The target is Protein UXT-like protein, from Spirurina.

Target sequence: MNRSPDECEKYRRFVSERLEVDLADVMKRLNAIVEEIRDYEVLQLAISKIKAAGVKESLETQVNIGRDIFCEAVIAKSDRVIVKLCADIFAELTLDRAEVFIEQRIKLLNLRACLLEKEAHSIRARIHLVLSSLEQLTALH

Starting minibinder: SREEKIEELMKEIIEVIKRYYPDNPEEAEEEIEDMRDFLKPVEESGEPVRIRIIFLGDGEHLEIDIN

Here is the predicted structure of the unmutated complex.
């Protein structure tokens, strides 16, 4: 029995002020990546539809080309699409080049998501360990 | 040359990314590496491609044709 109520409160504050804040940040970054992947998947589907429809016809479509960014794409015999590369950088690419970029970008984003999920799991395990230790101390009292 | 145009493009991209993440150099470096990975197959393909970079952050546009 080596822990006082003041020491228990210090550990509770470490959990709430450090570990839970770190977890929230990791989860926020993970959610942003998941949304970015969803936006690329929507664009990927749009490109597939354009290719299936035969790009020789005039088409108007609105495509989400990034997080919270919408760009009306006028596909009037066009074989090009605007794609967000990163940050504030957008590129007009051919449909084939855009498909290659999107596939590679989704793979990279999935890898980043996997790493963030492992980080979140590690933080959760640490929170569980600290809280379990506190519960054991409380039960002894 | 094609190599020179790609190097010019990459220099511009690096400057934009660094301005976008001024307080997060690790995040900037990750995005820079992603752009290198994007441009590598463009450089290696040898086929003409048209890439237009549209920098929306301050209203600037940069168009680079890779031929």
């Amino acid at each position: 029995m080596n822990r006082s109520p003041d020491e228990c409160e210090k550990y509770r504050r470490f959990v709430s002020e450090r570990l839970e804040v770190d977890l929230a940040d990791v989860m926020k970054r993970l959610n942003a990546i998941v949304e970015e992947i969803r936006d690329y998947e929507v664009l990927q589907l749009a490109i597939s539809k354009i290719k299936a429809a035969g790009v020789k016809e005039s088409l108007e479509t609105q495509v989400n080309i990034g997080r919270d960014i919408f760009c009306e794409a006028v596909i009037a015999k066009s074989d090009r699409v605007i794609v967000k590369l990163c940050a504030d950088i957008f590129a007009e690419l051919t449909l084939d080049r855009a498909e290659v970029f999107i596939e590679q970008r989704i793979k990279l984003l999935n890898l980043r998501a996997c790493l963030l999920e492992k980080e979140a799991h590690s933080i959760r395990a640490r929170i569980h360990l600290v809280l379990s230790s506190l519960e054991q101390l409380t039960a002894l009292h | 040359s094609r190599e020179e145009k790609i190097e010019e493009l990459m220099k511009e991209i690096i400057e934009v990314i660094k301005r976008y993440y001024p307080d997060n150099p690790e995040e900037a470096e990750e995005e820079i590496e992603d752009m290198r990975d994007f441009l590598k197959p463009v450089e290696e393909s040898g086929e003409p491609v048209r890439i237009r970079i549209i920098f929306l952050g301050d209203g600037e546009h940069l168009e680079i044709d890779i031929n």

The structures and binding effects below, however plausible, are computed and have not been measured.

Problem. The binder's Y20 rests on target A87 and D88, while I54 and L56 lie against target F90 and form backbone hydrogen bonds to F90 and D88, respectively. Characterise the predicted binding of the Y20F, I54L, L56A mutant.

Solution. Essentially unchanged, so the starting design remains the running best. F20 keeps the same neighbours, and L54 takes over the backbone bond to D88, perhaps compensating for the weak contact of A56.

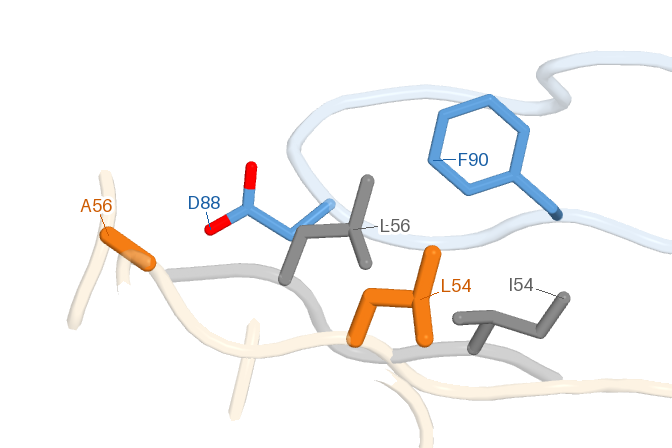
I54L and L56A near target D88 and F90, with the old binder laid onto the new pose, old side chains gray, new ones orange and target residues blue. The close-ups each come from a single predicted structure, whose polar contacts are dashed; only those that persist from model to model count as bonds in the text.

Problem. Binder F38, in helix 2, sits against target L85, L93 and F101, and R50 grazes target R80 and E92. Is predicted binding enhanced by F38T with R50H?

Solution. No, diminished, and both are dropped. The mutant cannot be placed reliably. A small, polar threonine probably cannot cover that hydrophobic patch, though R50H may contribute.

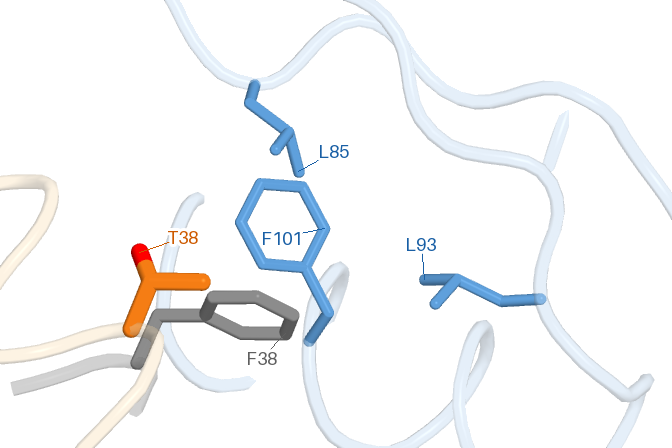
F38T with target L85, L93 and F101.

Problem. Binder S45 has no lasting contact, and R50 only skims the target. Tell me whether S45T with R50K is predicted to bind better or worse than the running best.

Solution. Neither, so nothing is kept. K50 hydrogen-bonds to target R80 through the backbone, but these conservative mutations seem too peripheral to matter.

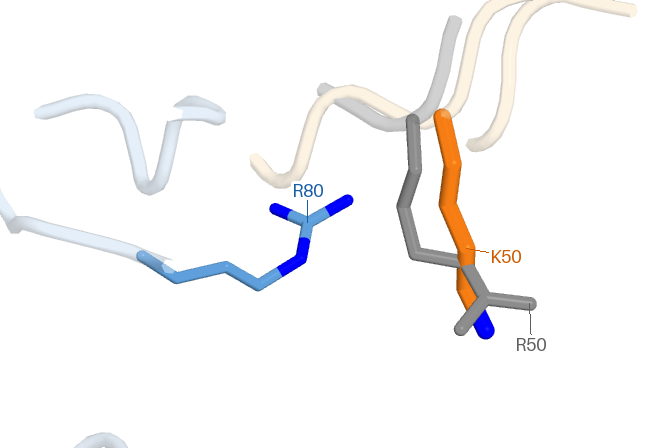
R50K with target R80.

Problem. Binder V16, in helix 1, touches target I89, and I54 pairs with target F90. Is the interaction likely to be reinforced by V16K with I54F?

Solution. No, likely left as is, and neither is adopted. K16 hardly reaches I89, while F54 retains the packing and backbone bond, which need no particular side chain to pair the chains.

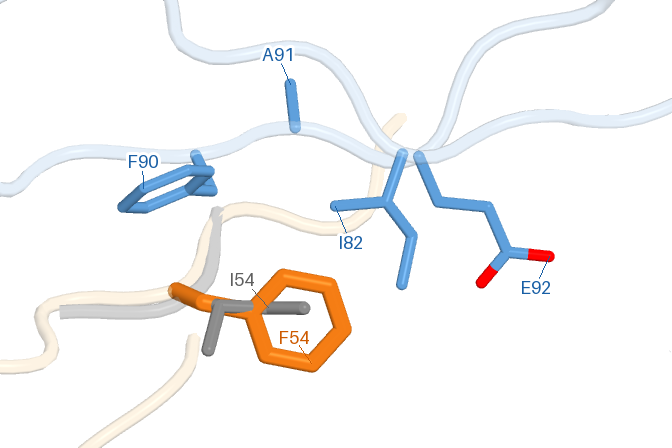
I54F with target I82, F90, A91 and E92.

Problem. Binder E31 touches target C86 and forms salt bridges with R105 and R112, V42 meets target R97, and I54 lies on target F90. Does predicted binding go down after E31M, V42E and I54F?

Solution. Yes, sharply, and the mutant is discarded. No dependable pose emerges. Since I54F was tolerated alongside V16K, suspicion falls on the helix 2 mutations, which cannot be separated.

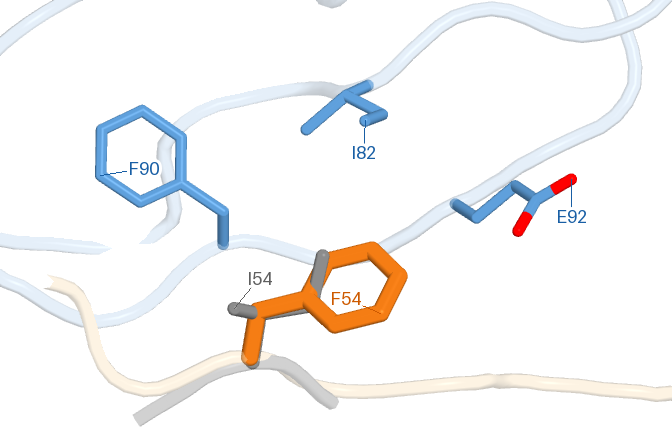
I54F with target I82, F90 and E92.

Problem. Binder E31 pairs with target R105 and R112, and L56 contacts target D88 and F90. How does E31R with L56E alter predicted recognition?

Solution. It is about unchanged, and the running best stands. E56 preserves the old contacts. R31 still touches target C86 but brings positive charge near both arginines, so the salt bridges from this position appear dispensable.

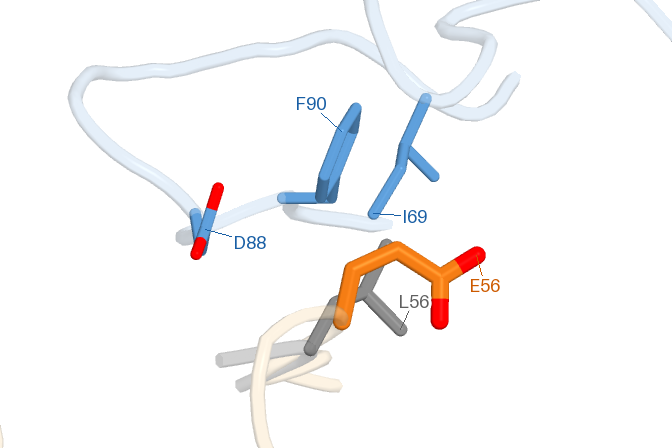
L56E with target I69, D88 and F90.

Problem. Binder Y20 lies on target A87 and D88, and D34, in helix 2, forms salt bridges with target R105 and R112. Characterise the predicted effect of Y20F with D34F.

Solution. Improved binding, making this the running best. F20 keeps its contacts, while F34 settles against F101, Q104, R105 and L108 on the target helix. Covering this nonpolar surface plausibly outweighs exposed salt bridges, although D34F is not tested alone.

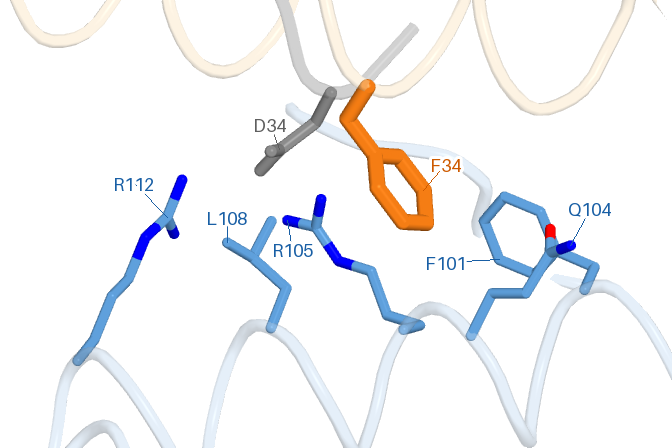
D34F with target F101, Q104, R105, L108 and R112.

Problem. In the binder's loops, P48 makes no stable contact and F55 brushes target D88 and I89. Is predicted binding enhanced by P48K with F55P?

Solution. Yes, enhanced, and both are carried forward. K48 gains a backbone hydrogen bond to target R80, while P55 only skims D88. The pose shifts, with binder E30 reaching target L108, E47 reaching R97, and R52 leaving E92. Moving the prolines may let the intervening strand seat differently.

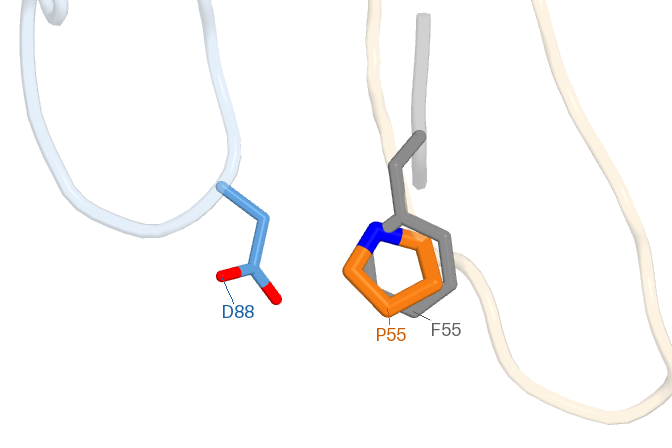
F55P near target D88, with the old binder laid onto the new pose.

Problem. Binder F38 now contacts target L85, L93, R97 and F101, while R52 and I54 pair through the backbone with target F90 and D88. Tell me whether F38M, R52Q and I54S together give better or worse predicted binding.

Solution. Worse, so they are set aside. The backbone bonds survive, but M38 holds only F101, suggesting that flexible methionine fills the patch less well than a broad ring.

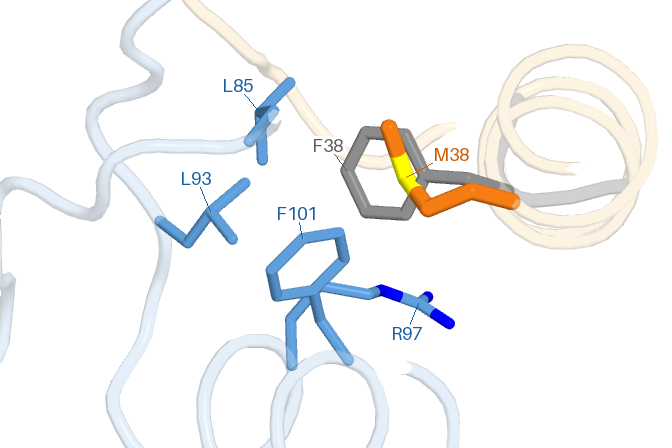
F38M with target L85, L93, R97 and F101.

Problem. Binder K48 and R52 make backbone hydrogen bonds to target R80 and F90. Is the interaction likely to be reinforced by K48S with R52T?

Solution. No, likely left as is, and the running best stays. Both bonds persist, suggesting that these positions contribute mainly their backbone.

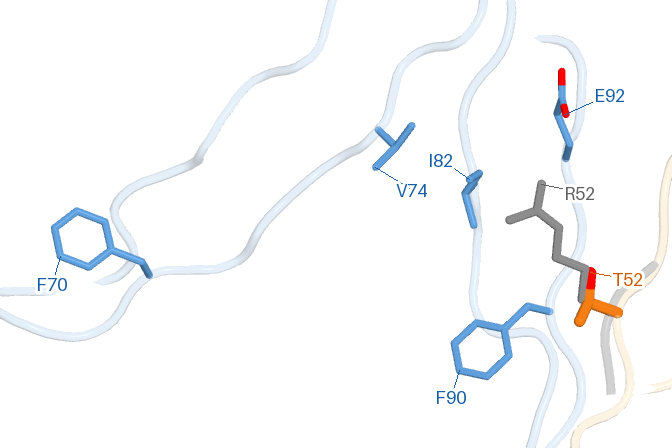
R52T with target F70, V74, I82, F90 and E92.

Problem. Binder E30 touches target L108 and forms a salt bridge with R112, and F34 covers the adjoining target helix surface. Does predicted binding fall after E30P with F34Y?

Solution. Yes, steeply, and both are rejected. P30 scarcely reaches R112, Y34 loses Q104, and binder F38 and V42 lose target R97. Proline may distort helix 2 besides removing the charge, and tyrosine's hydroxyl may fit poorly.

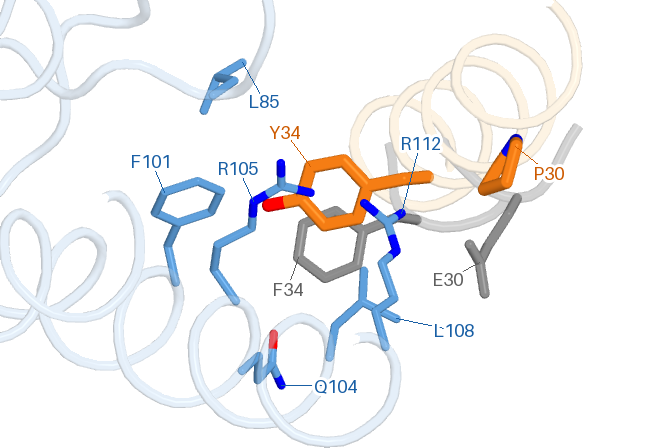
F34Y and E30P with target L85, F101, Q104, R105, L108 and R112.

Problem. Binder E30 and F34 both lean on target L108. How does E30W with F34Y alter predicted recognition?

Solution. It worsens, and neither is retained. W30 spreads across target R105, L108, L109 and R112, but the salt bridges from positions 30 and 31 to R112 disappear, and binder F38 loses target L93 and R97. Added bulk at one site may unseat another.

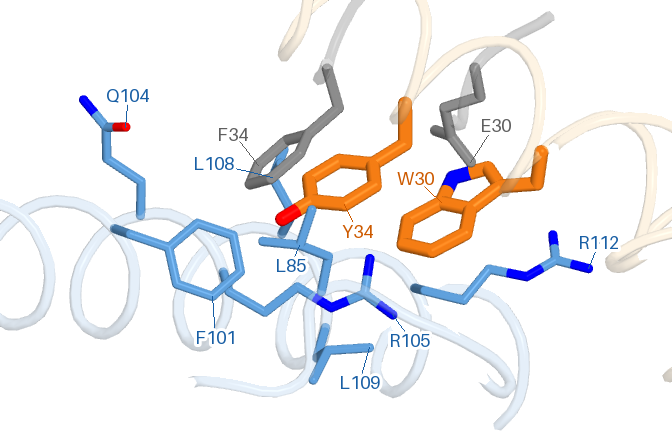
F34Y and E30W with target L85, F101, Q104, R105, L108, L109 and R112.

Problem. Binder F38 spans target L85, L93, R97 and F101, and I54 pairs with target D88. Characterise the predicted outcome of F38M with I54L.

Solution. Impaired binding, so the running best holds. L54 adds contact with F90, but M38 misses L93 and R97. Every mutant lacking F38 has fared worse, which points to that ring, though always alongside other mutations.

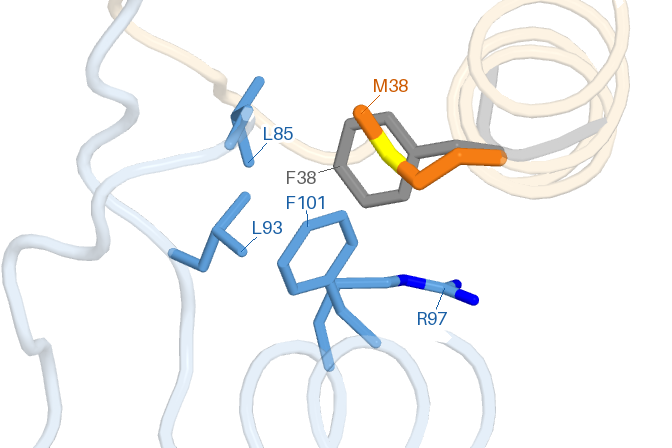
F38M with target L85, L93, R97 and F101.

Problem. Binder R50 and I54 share backbone hydrogen bonds with target E92 and D88. Is predicted binding enhanced by R50V with I54Y?

Solution. No, essentially unaltered, and neither is kept. Both bonds remain and Y54 touches F90. The pairing again seems indifferent to these side chains.

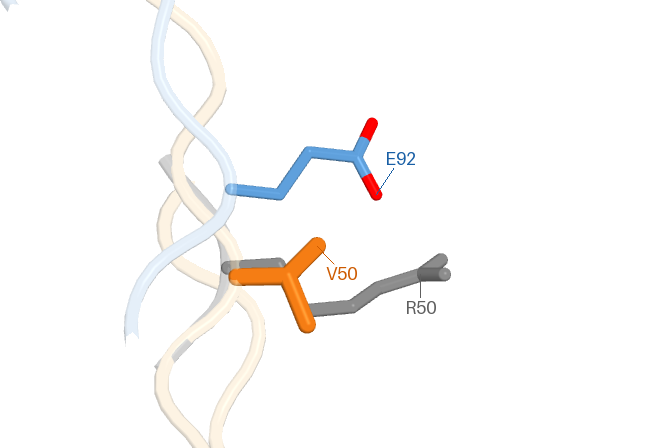
R50V with target E92.

Problem. Binder F20 rests on target A87 and D88, and V49, in strand 1, on target L93. Tell me whether F20Y with V49R is predicted to be better or worse than the running best.

Solution. Far worse, and it is abandoned. No trustworthy pose is found. The starting design bound with Y20 in the model, so the likelier cause is arginine placed against hydrophobic L93, near positive R80 and R97.

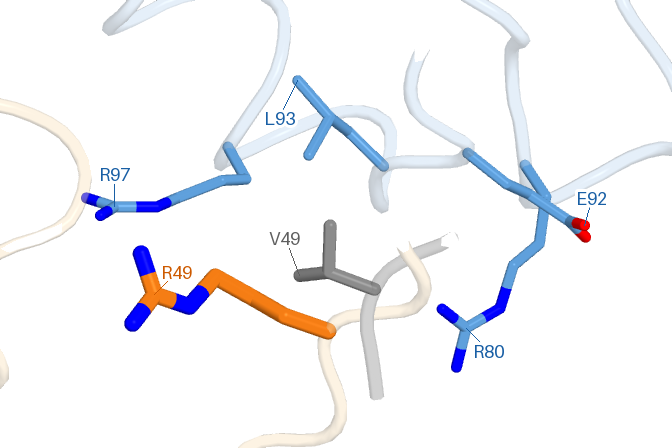
V49R with target R80, E92, L93 and R97.

Problem. Binder E31 forms salt bridges with target R105 and R112, F34 lies along the same target helix, and P41 grazes target R97. Is the interaction likely to be reinforced by E31V, F34D and P41Q?

Solution. No, likely badly undermined, and all are dropped. V31 touches C86, D34 takes over the salt bridges, and Q41 hydrogen-bonds to R97 and Q104. These polar gains apparently cannot replace the packing lost at binder positions 30, 34, 38 and 42.

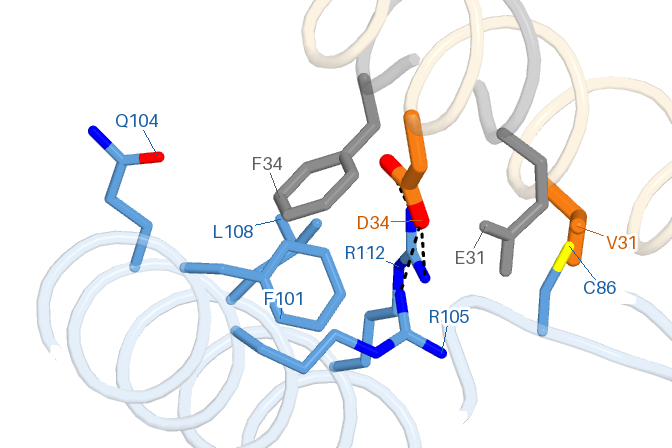
F34D and E31V with target C86, F101, Q104, R105, L108 and R112.

Problem. Binder E27 and P55 lightly touch target R112 and D88, respectively, and V49 sits on target L93. Does predicted binding go down after E27Q, V49I and P55A?

Solution. No, it goes up, and this becomes the running best. Q27 stays marginal, I49 still meets L93, and A55 has no lasting contact. Isoleucine may fit more snugly, but the contacts do not explain the gain.

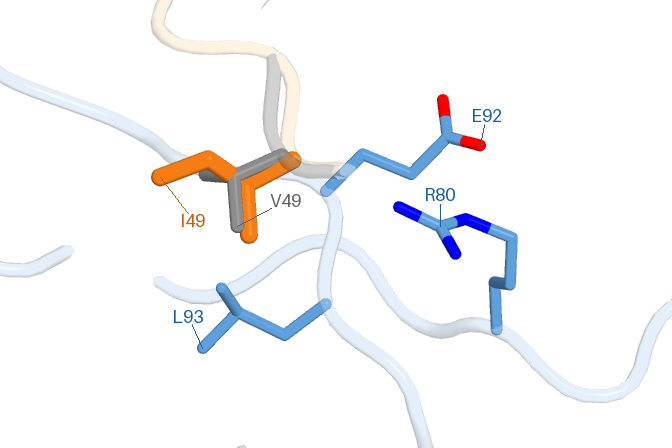
V49I with target R80, E92 and L93.

Problem. Binder F20 contacts target A87 and D88, F34 covers target F101, Q104, R105 and L108, and P41 skims target R97. How do F20Y, F34I and P41A alter predicted recognition?

Solution. Hardly at all, so the running best stays. Y20 and A41 keep their neighbours, while I34 touches the helix only lightly. Nonpolar character may matter more than a ring here, unless the other mutations compensate.

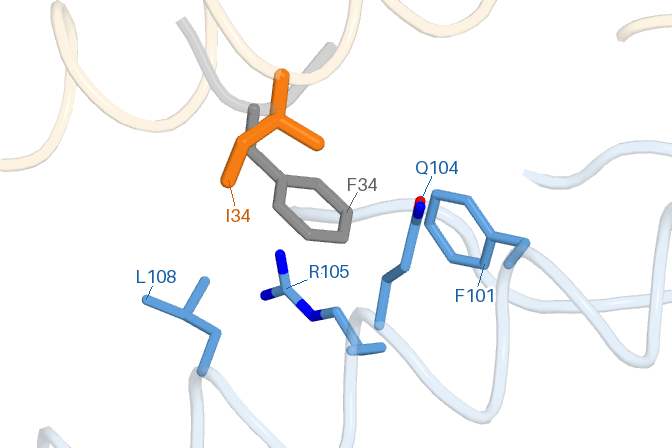
F34I with target F101, Q104, R105 and L108.

Problem. Binder I14 has no steady contact, and R52 pairs with target F90. Characterise the predicted effect of I14A with R52T.

Solution. Binding is about unchanged, and neither is adopted. A14 stays off the interface, and T52 preserves the backbone bond, as expected for a residue that suits strands.

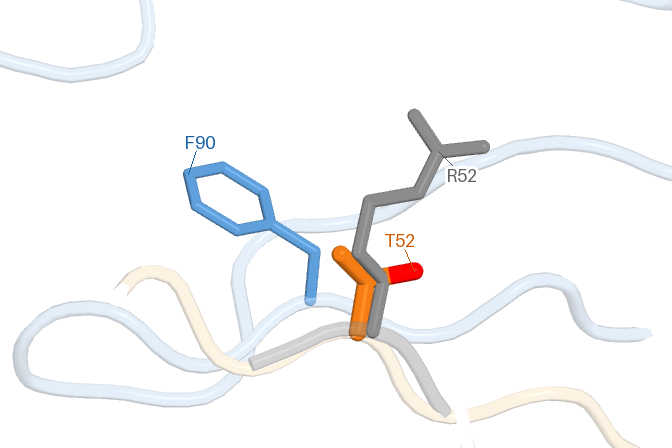
R52T with target F90.

The best design overall, predicted to bind far better than the start and with a confidently modelled interface, carries Y20F, E27Q, D34F, P48K, V49I and F55A: SREEKIEELMKEIIEVIKRFYPDNPEQAEEEIEFMRDFLKPVEESGEKIRIRIIALGDGEHLEIDIN

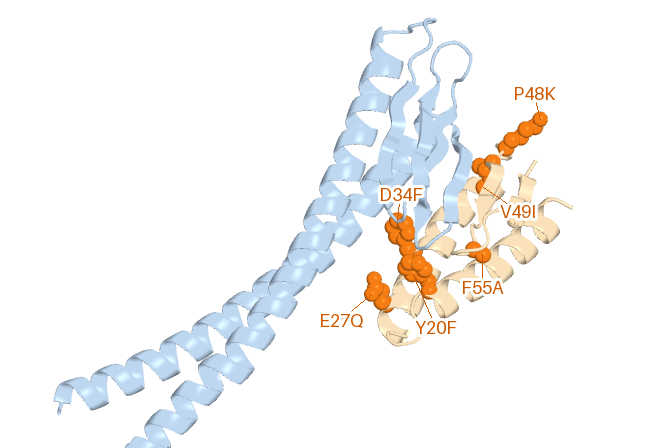
The final complex, with the target pale blue, the binder pale orange and side chains that differ from the start as orange spheres.

The predictions favor a binder that pairs with the target's strand and covers the hydrophobic surface beside it. Binder positions 50, 52 and 54 supply backbone bonds to target E92, F90 and D88 and accept varied side chains. The choices appear narrower elsewhere: phenylalanine at 38 over target L85, L93 and F101, a nonpolar residue such as phenylalanine at 34 against the target helix, and isoleucine or valine at 49 on L93. Binder helix 1 adds mostly nonpolar contacts along target C86 to I89, and glutamates at 30, 31 and 47 complement target R112, R105 and R97.

Although no mutation is tested alone, the predictions argue against threonine or methionine at 38, arginine at 49, aspartate or tyrosine at 34, proline or tryptophan at 30, and E31M combined with V42E. Despite the target's many arginines, they favor keeping nonpolar packing over trading it for salt bridges.